# Nanobody replacements against a Nitrospinaceae response regulator

Target, a response regulator from Nitrospinaceae: MTDNRSDGSHKRVLVVDDEDKFRYLAKKNLAMRGFTVDVAEASEEAIAQIYKCNPSVVLLDVMMPGLTGDELVKMITDWRPEIKVIMVTAHLNQEAEEECYRNGAYAYIQKPVDFDKISEMIKEATL

Starting nanobody, numbered sequentially along its chain: DVQLVESGGGLVQPGGSLRLSCAASESISGIAALAWYRQGPGEQRELVAVIFTGGITLYADSVKGRFTISRDNAKNMVYLLMSNLRPEDTAVYYCNRNEEPPWGQGTQVTVSS

Predicted complex (target, then binder):
């Protein structure tokens, strides 16, 4: 009877980025690919959304005003270790990447984002 | 392995204040999130406030502006300062890190005229 929802439980994704255009595009593109998507523009909103929505995956921009993505990934993984955090950055940095993984990030990827590739990554992270 | 023990509850009149304490058995400096929850008679346990090591706090709408959560990593303590208490704040208050069992015994707060 309710088979569509039972066979493909929609994974909840939280997109955390201070750029309005990126949040809109990410929400639109990931929703088109079957995800339930919430957004946040800053660390406090991200924490509130995690509590309210309990996402399986957080797509987290490294460069944000206030607490940086590096700091936030540690908070999320310590607080909710089941959540998979995918870091997104404008430029790759090996030292920063190593720190993100040490803090529990699942993946570390560069902008501009390919939403097909990220969708596959989200699916793999939540198997 | 961190045990969290609540204290400081009591009977107070509406409009009154109380400070709840949560003592940890081990260092809390490595714990990113610590929180207060409450459970009223016949109700489900609900979040009251969360405090993170980065200074971020989160409050339930029902307590914003009246309650203040704080932590003292050096003393391994988490506090909840409750002001302007109302009868609907009557509950057993619990301290916990991840909504993870086991829960402590909690501390009873009763707001009654």
């Amino acid at each position: 009877m309710t088979d569509n929802r039972s066979d493909g439980s929609h994974k909840r994704v939280l997109v955390v980025d201070d750029e309005d255009k990126f949040r809109y595009l990410a929400k639109k593109n990931l929703a088109m690919r079957g995800f339930t998507v919430d957004v946040a523009e800053a660390s406090e909103e991200a924490i509130a959304q995690i509590y309210k929505c309990n996402p399986s995956v957080v797509l987290l921009d490294v460069m944000m005003p206030g607490l940086t993505g590096d700091e936030l990934v540690k908070m999320i993984t310590d607080w909710r270790p089941e959540i998979k955090v995918i870091m997104v950055t404008a430029h790759l940095n090996q030292e920063a990447e190593e720190e993100c993984y040490r803090n529990g990030a699942y993946a570390y990827i560069q902008k501009p984002v390919d939403f097909d590739k990220i969708s596959e990554m989200i699916k793999e992270a939540t198997l | 392995d961190v045990q969290l023990v609540e204290s400081g509850g009591g009977l107070v009149q509406p409009g009154g204040s109380l400070r709840l304490s949560c003592a940890a058995s081990e260092s809390i400096s490595g714990i990113a999130a610590l929180a207060w929850y409450r459970q009223g008679p016949g109700e489900q346990r609900e979040l009251v406030a969360v405090i993170f090591t980065g200074g971020i706090t989160l409050y339930a709408d029902s307590v914003k502006g009246r309650f203040t959560i704080s932590r003292d990593n050096a003393k391994n303590m988490v506090y909840l300062l409750m002001s302007n208490l109302r009868p609907e704040d009557t509950a057993v208050y619990y301290c916990n890190r991840n909504e993870e069992p086991p829960w402590g015994q909690g501390t009873q707060v009763t707001v009654s005229s």

All structures and binding changes here are computed predictions, not measurements.

## Trial 1

The starting nanobody is the first template, and takes F52P and L58N in CDR2. Its Phe52 rests on target Ile47, Met75 and Trp79, and its Leu58 on target Ala48 and Tyr51.

Swapping in this pair is predicted to leave a weaker binder. No reliable placement emerges, plausibly because two nonpolar contacts are disrupted and proline constrains the backbone.

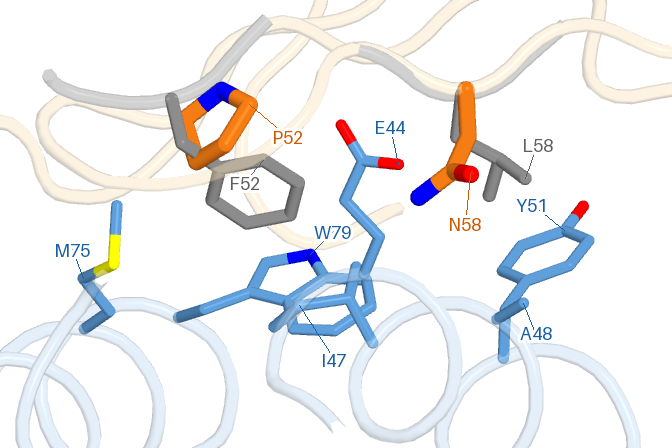
F52P and L58N on the earlier pose, with old side chains gray, new ones orange and target residues, including Ile47, Tyr51 and Trp79, blue. The close-ups each come from a single predicted structure, whose polar contacts are dashed; the text follows the consensus of the predictions, so the two can differ.

## Trial 2

The replacements are A32G in CDR1, L58Y in CDR2 and E99Q in CDR3. Ala32 touches target Met75 and Asp78, Leu58 meets target Ala48 and Tyr51, and Glu99 hydrogen-bonds to that tyrosine.

The predicted interaction benefits, and this variant becomes the template. In a shifted pose, Tyr58 covers target Glu44, Ile47 and Ala48, Gln99 lies against target Tyr51 and hydrogen-bonds to Arg80, and Gly32 grazes target Asp78. The binder's framework adds hydrogen bonds from Tyr37 to target Trp79 and from the Arg45 backbone to target Tyr51. The new seating may explain the gain, but no single replacement can be credited.

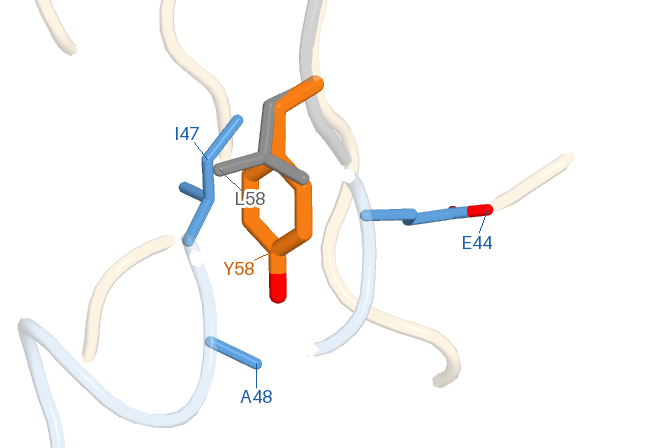
L58Y beside target Glu44, Ile47 and Ala48, with the old binder laid onto the new pose.

## Trial 3

Next come I56W in CDR2 and E100Y in CDR3. Ile56 touches target Met75, while Glu100 sits near another negative charge, target Glu82.

For binding to the target, the prediction is favorable, and both replacements enter the template. Trp56 spans target Leu67 and Met75, and Tyr100 packs and hydrogen-bonds with target Arg80 and Glu82. Broader nonpolar contact and relief of charge repulsion could both contribute.

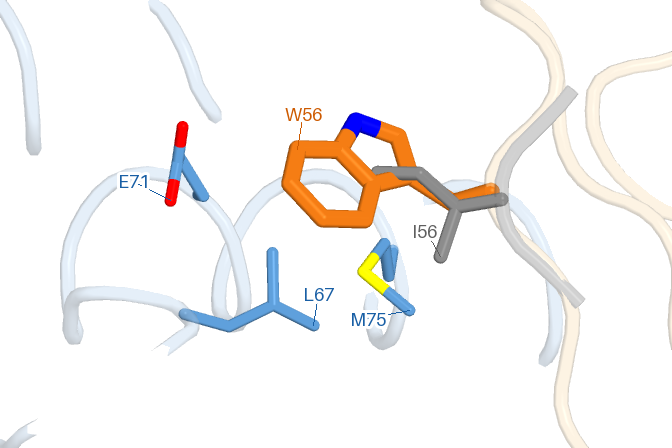
I56W with target Leu67, Glu71 and Met75.

## Trial 4

This trial looks at W56F with N98D and Y100R in CDR3. Trp56 covers target Leu67 and Met75, Asn98 brushes target Trp79, and Tyr100 bonds to target Arg80 and Glu82.

Predicted call: reduces binding. Phe56 keeps the same partners and Asp98 stays marginal, but Arg100 only skims target Glu82, and binder Tyr37 loses its hydrogen bond. Arginine may be a poor neighbor for the target's positive Arg80.

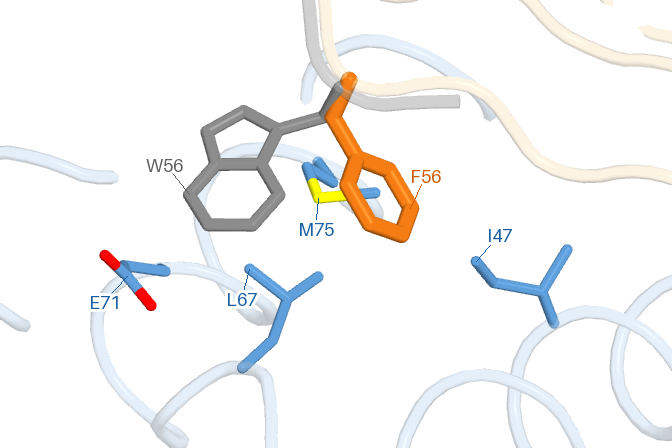
W56F with target Ile47, Leu67, Glu71 and Met75.

## Trial 5

G32N and A33H in CDR1 accompany F52M. Gly32 grazes target Asp78, Ala33 sits against target Trp79, and Phe52 leans on target Met75.

Modeling suggests that these replacements greatly loosen binding relative to the template. The binder finds no dependable position, perhaps because the larger CDR1 side chains crowd the target helix.

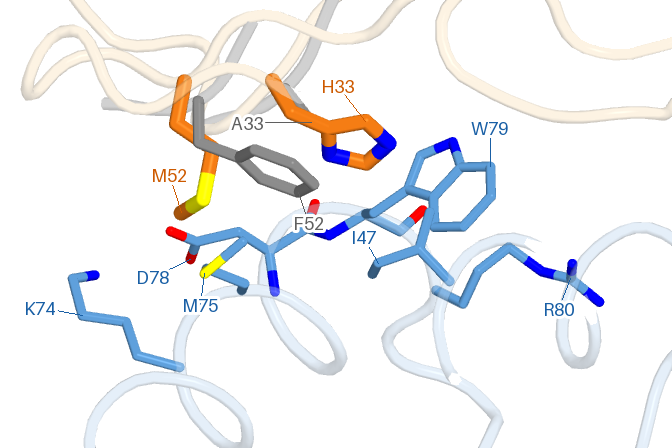
A33H and F52M on the earlier pose, near target Met75, Asp78 and Trp79.

## Trial 6

W56L alone replaces the CDR2 tryptophan lying across target Leu67 and Met75.

Swapping in leucine is expected to leave a far weaker binder. Its placement is uncertain. Hydrophobicity alone seems a poor substitute for the reach and flat surface of the indole ring.

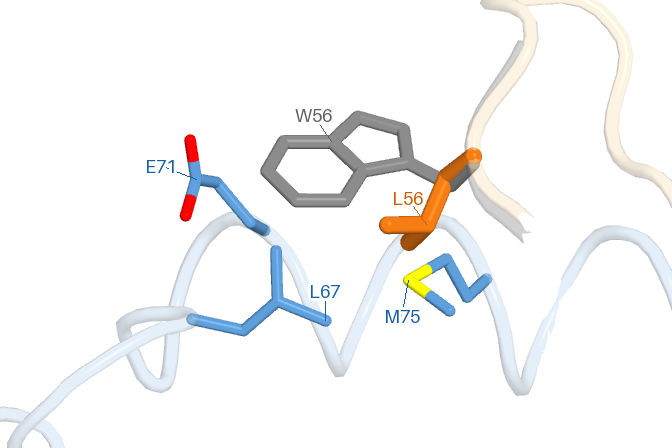
W56L on the earlier pose, near target Leu67, Glu71 and Met75.

## Trial 7

G32Q, F52S and Y58R come together. Gly32 is at the edge of target Asp78, Phe52 meets target Met75, and Tyr58 covers target Glu44, Ile47 and Ala48.

The computed interaction suffers badly, with no trustworthy pose. Although arginine could in principle pair with target Glu44, trading two aromatic rings for polar side chains probably sacrifices too much packing.

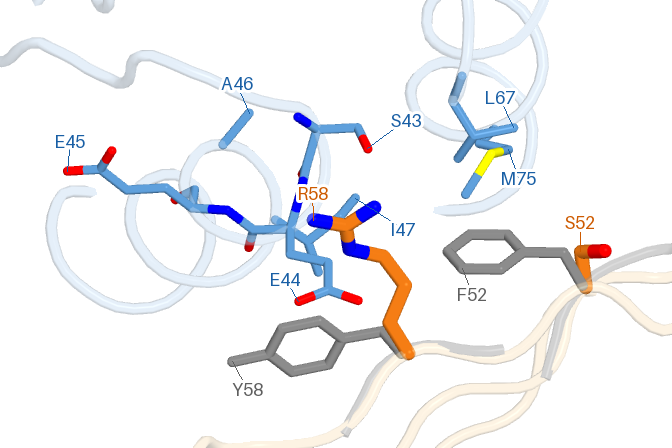
Y58R and F52S on the earlier pose, near target Glu44, Ile47 and Met75.

## Trial 8

Y58L joins R97L and Y100F in CDR3. Tyr58 lies on target Glu44, Ile47 and Ala48, Arg97 hardly reaches target Trp79, and Tyr100 bonds to target Arg80 and Glu82.

Predicted effect on binding: strongly unfavorable. Leu58 touches target Glu44, Ile47 and Met75, Leu97 stays peripheral, and Phe100 meets target Asn54 and Arg80 without hydrogen bonds. The lost ring at 58 may matter, though the contacts do not clearly explain so large a drop.

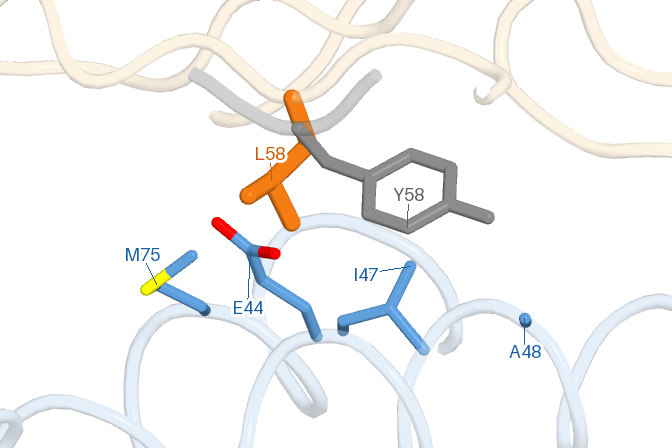
Y58L with target Glu44, Ile47, Ala48 and Met75.

## Trial 9

Here Y58L stands alone, removing the ring over target Glu44, Ile47 and Ala48.

The predicted call is reduced binding. Leu58 moves to target Tyr51 and Trp79, and the hydrogen bonds from binder Tyr37 and Arg45 disappear, although binder Phe52 and Trp56 gain contacts. A ring at 58 seems to support the seating that engages the framework.

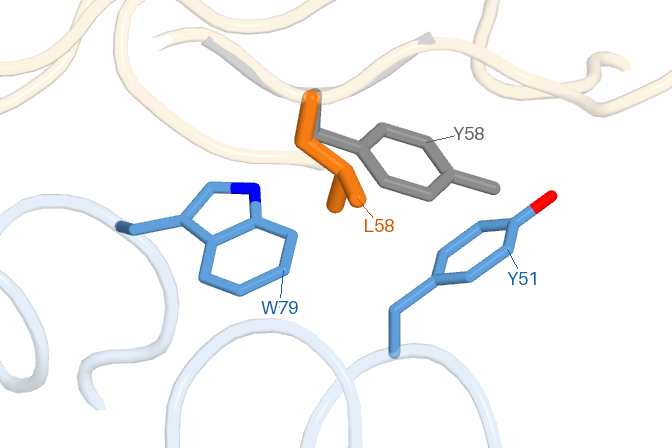
Y58L beside target Tyr51 and Trp79, with the old binder laid onto the new pose.

## Trial 10

W56L and Y58L are paired. Trp56 contacts target Leu67 and Met75, and Tyr58 contacts target Glu44, Ile47 and Ala48.

The model points to much looser binding than the template's. No convincing complex forms, in keeping with the cost of removing either ring separately.

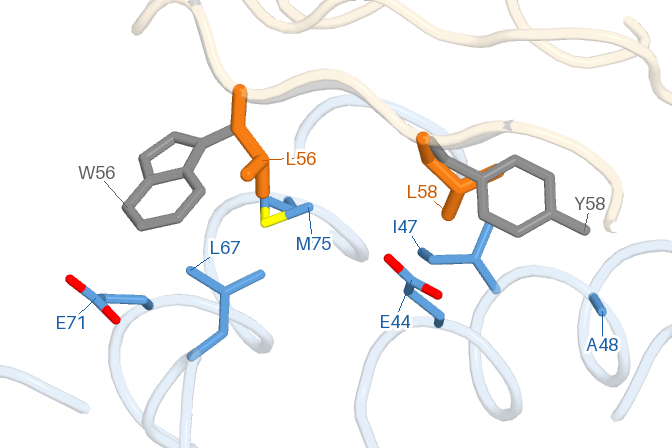
Y58L and W56L on the earlier pose, near target Glu44, Ile47, Leu67 and Met75.

## Trial 11

The replacements are G32F, F52V and Y58F. Gly32 skims target Asp78, Phe52 touches target Met75, and Tyr58 rests on target Glu44, Ile47 and Ala48.

Swapping in all three is predicted to give a much weaker binder. The pose is unresolved. Added bulk at 32 or the lost ring at 52 seems a likelier cause than the conservative change at 58.

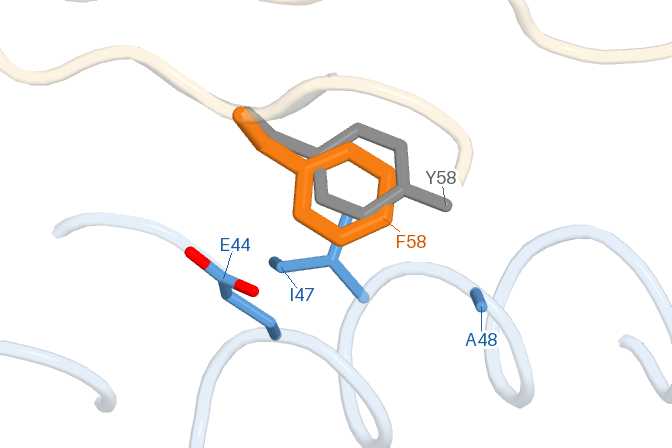
Y58F on the earlier pose, near target Glu44, Ile47 and Ala48.

## Trial 12

G32L, F52L and Y100R alter all three CDRs. Gly32 borders target Asp78, Phe52 meets target Met75, and Tyr100 engages target Arg80 and Glu82.

The modeled interaction suffers severely, and no contacts can be assigned with confidence. Enlarging residue 32 again coincides with removing the ring at 52, so their effects cannot be separated.

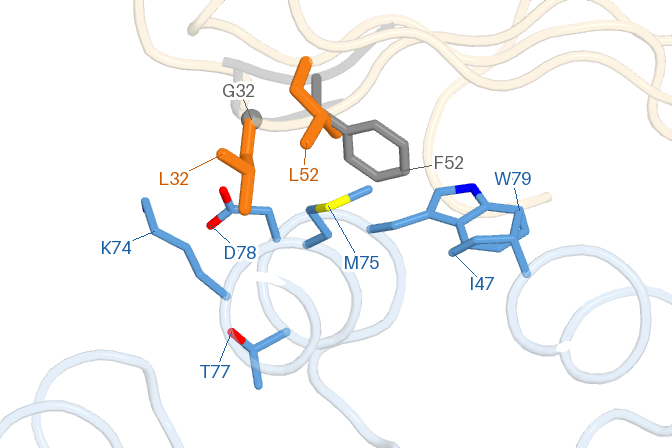
F52L and G32L on the earlier pose, near target Met75, Asp78 and Trp79.

## Trial 13

F52W alone enlarges the CDR2 ring that sits against target Met75.

Against this target the prediction is favorable, and Trp52 joins the template. It reaches target Ile47, Met75 and Trp79 and hydrogen-bonds to the Met75 backbone. The indole likely helps by offering both more surface and an NH donor that phenylalanine lacks.

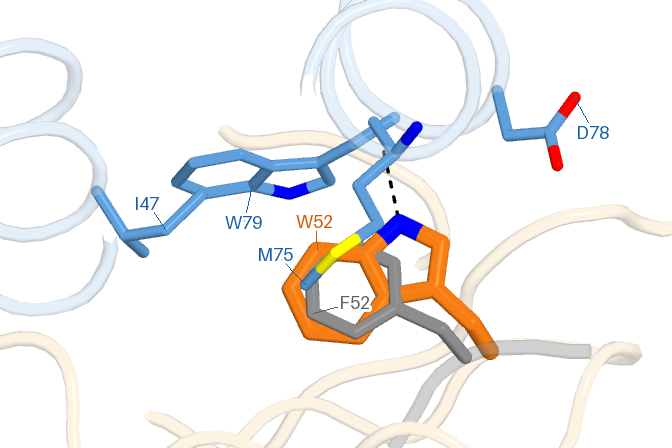
F52W with target Ile47, Met75, Asp78 and Trp79.

## Trial 14

W56L and Y58L return on the new template. Trp56 now touches target Leu67, Glu71, Lys74 and Met75, while Tyr58 still covers target Glu44, Ile47 and Ala48.

Predicted call: binding is reduced. The pose shifts, with Leu56 keeping only target Met75 and Leu58 meeting target Ile47, Tyr51 and Trp79. Binder Tyr37 and Arg45 lose their hydrogen bonds. A pose survives, unlike in trial 10, suggesting that Trp52 provides some anchoring.

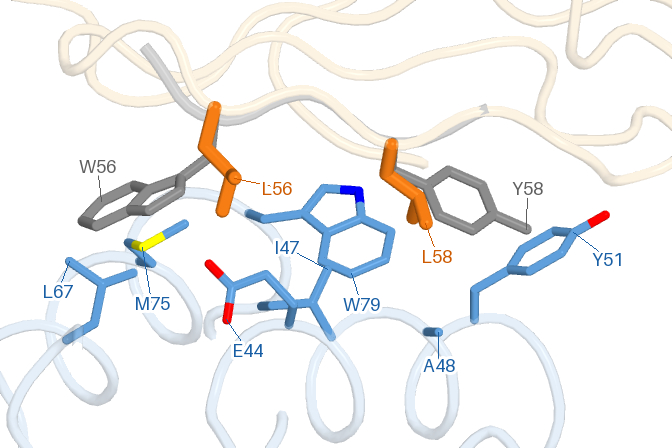
Y58L and W56L near target Ile47, Tyr51, Met75 and Trp79, with the old binder laid onto the new pose.

## Trial 15

W56I comes with Y100R. Trp56 spans target Leu67, Glu71, Lys74 and Met75, and Tyr100 hydrogen-bonds to target Asn54, Arg80 and Glu82.

Modeling suggests that the pair sharply loosens binding versus the template. No reliable arrangement is found, possibly because aromatic packing disappears from two separate patches at once.

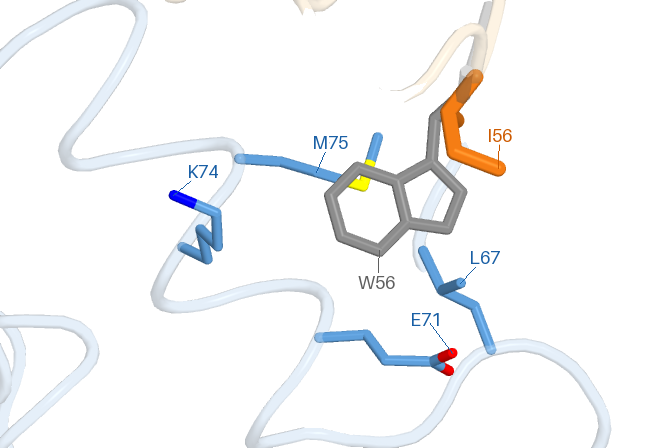
W56I on the earlier pose, near target Leu67, Glu71, Lys74 and Met75.

## Trial 16

Y58F, N98D and Y100F are combined. Tyr58 rests on target Glu44, Ile47 and Ala48, Asn98 brushes target Trp79, and Tyr100 bonds to target Asn54, Arg80 and Glu82.

Swapping these in is predicted to leave a stronger binder, which becomes the template. Phe58 keeps the same partners, Phe100 lies against target Asn54 and Arg80, and Asp98 lightly touches target Trp79 and Arg80. Both hydroxyls appear dispensable. Asp98 may complement the charge of target Arg80, but the source of the gain is not isolated.

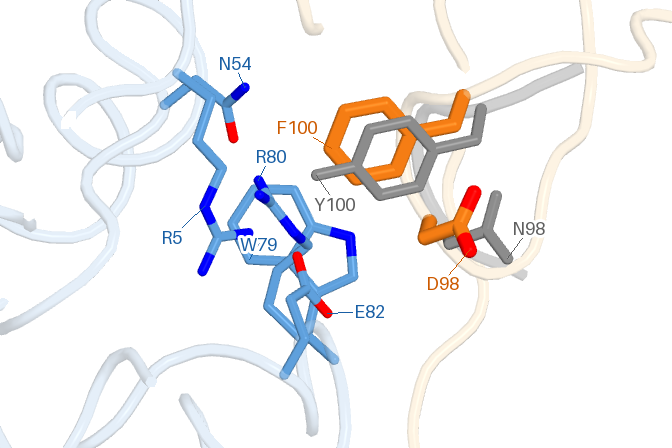
Y100F and N98D with target Asn54, Trp79, Arg80 and Glu82.

## Trial 17

The replacements are W52Y and F100R. Trp52 contacts target Ile47, Met75 and Trp79 and bonds to the Met75 backbone, while Phe100 meets target Asn54 and Arg80.

The predicted interaction suffers heavily, leaving no credible pose. Tyrosine may not reproduce the indole's fit, and arginine again risks repulsion from target Arg80.

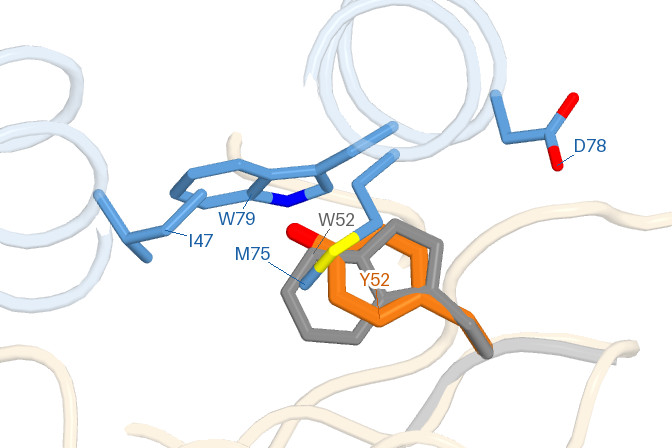
W52Y on the earlier pose, near target Ile47, Met75, Asp78 and Trp79.

## Trial 18

A33L in CDR1 and V50N in CDR2 replace two small nonpolar residues that both rest on target Trp79.

Computed effect on binding: very unfavorable. The binder cannot be placed with confidence. Leucine may crowd the target's tryptophan, while asparagine may bury a polar group against it.

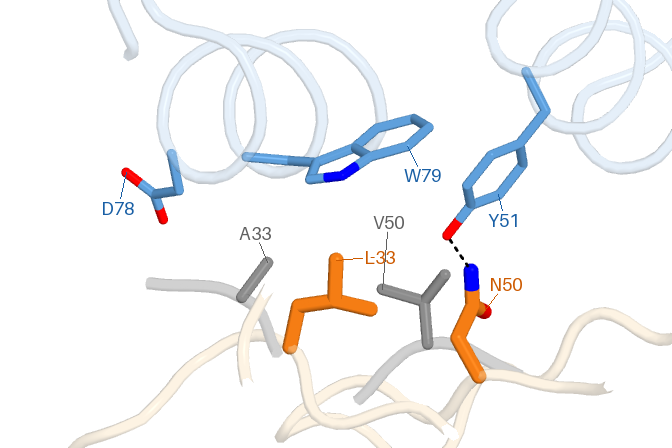
A33L and V50N with target Tyr51, Asp78 and Trp79.

## The resulting design

The best design comes from trial 16 and is predicted to bind far better than the start. It carries A32G, F52W, I56W, L58F, N98D, E99Q and E100F.

Final sequence: DVQLVESGGGLVQPGGSLRLSCAASESISGIGALAWYRQGPGEQRELVAVIWTGGWTFYADSVKGRFTISRDNAKNMVYLLMSNLRPEDTAVYYCNRDQFPPWGQGTQVTVSS

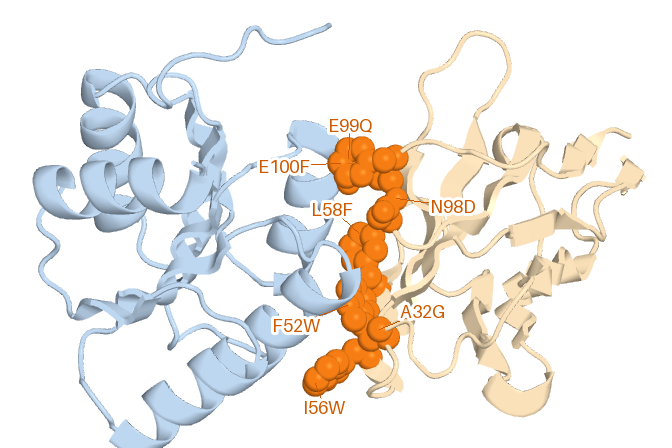
The whole final complex, with the target pale blue, the binder pale orange and side chains that differ from the start as orange spheres.

## What this target wants

The predictions favor three aromatic residues in CDR2. Trp52 fits against target Ile47, Met75 and Trp79 and bonds to the Met75 backbone, Trp56 covers target Glu71, Lys74 and Met75, and phenylalanine or tyrosine at 58 lies over target Glu44, Ile47 and Ala48. Single replacements support the importance of all three positions.

In CDR3, on evidence from combined replacements, they favor Gln99 bonding to target Tyr51 and Arg80, and an uncharged ring at 100 against that arginine. Nonpolar binder residues Ala33, Leu47 and Val50 surround target Trp79. The framework adds hydrogen bonds from Tyr37 and the Arg45 backbone, and a salt bridge from Lys64 to target Glu44.

The predictions disfavor leucine at binder positions 56 and 58. With less certainty, since these appear only in combinations, they also argue against nonaromatic residues at 52, bulk at 32 or 33, asparagine at 50 and arginine at 100.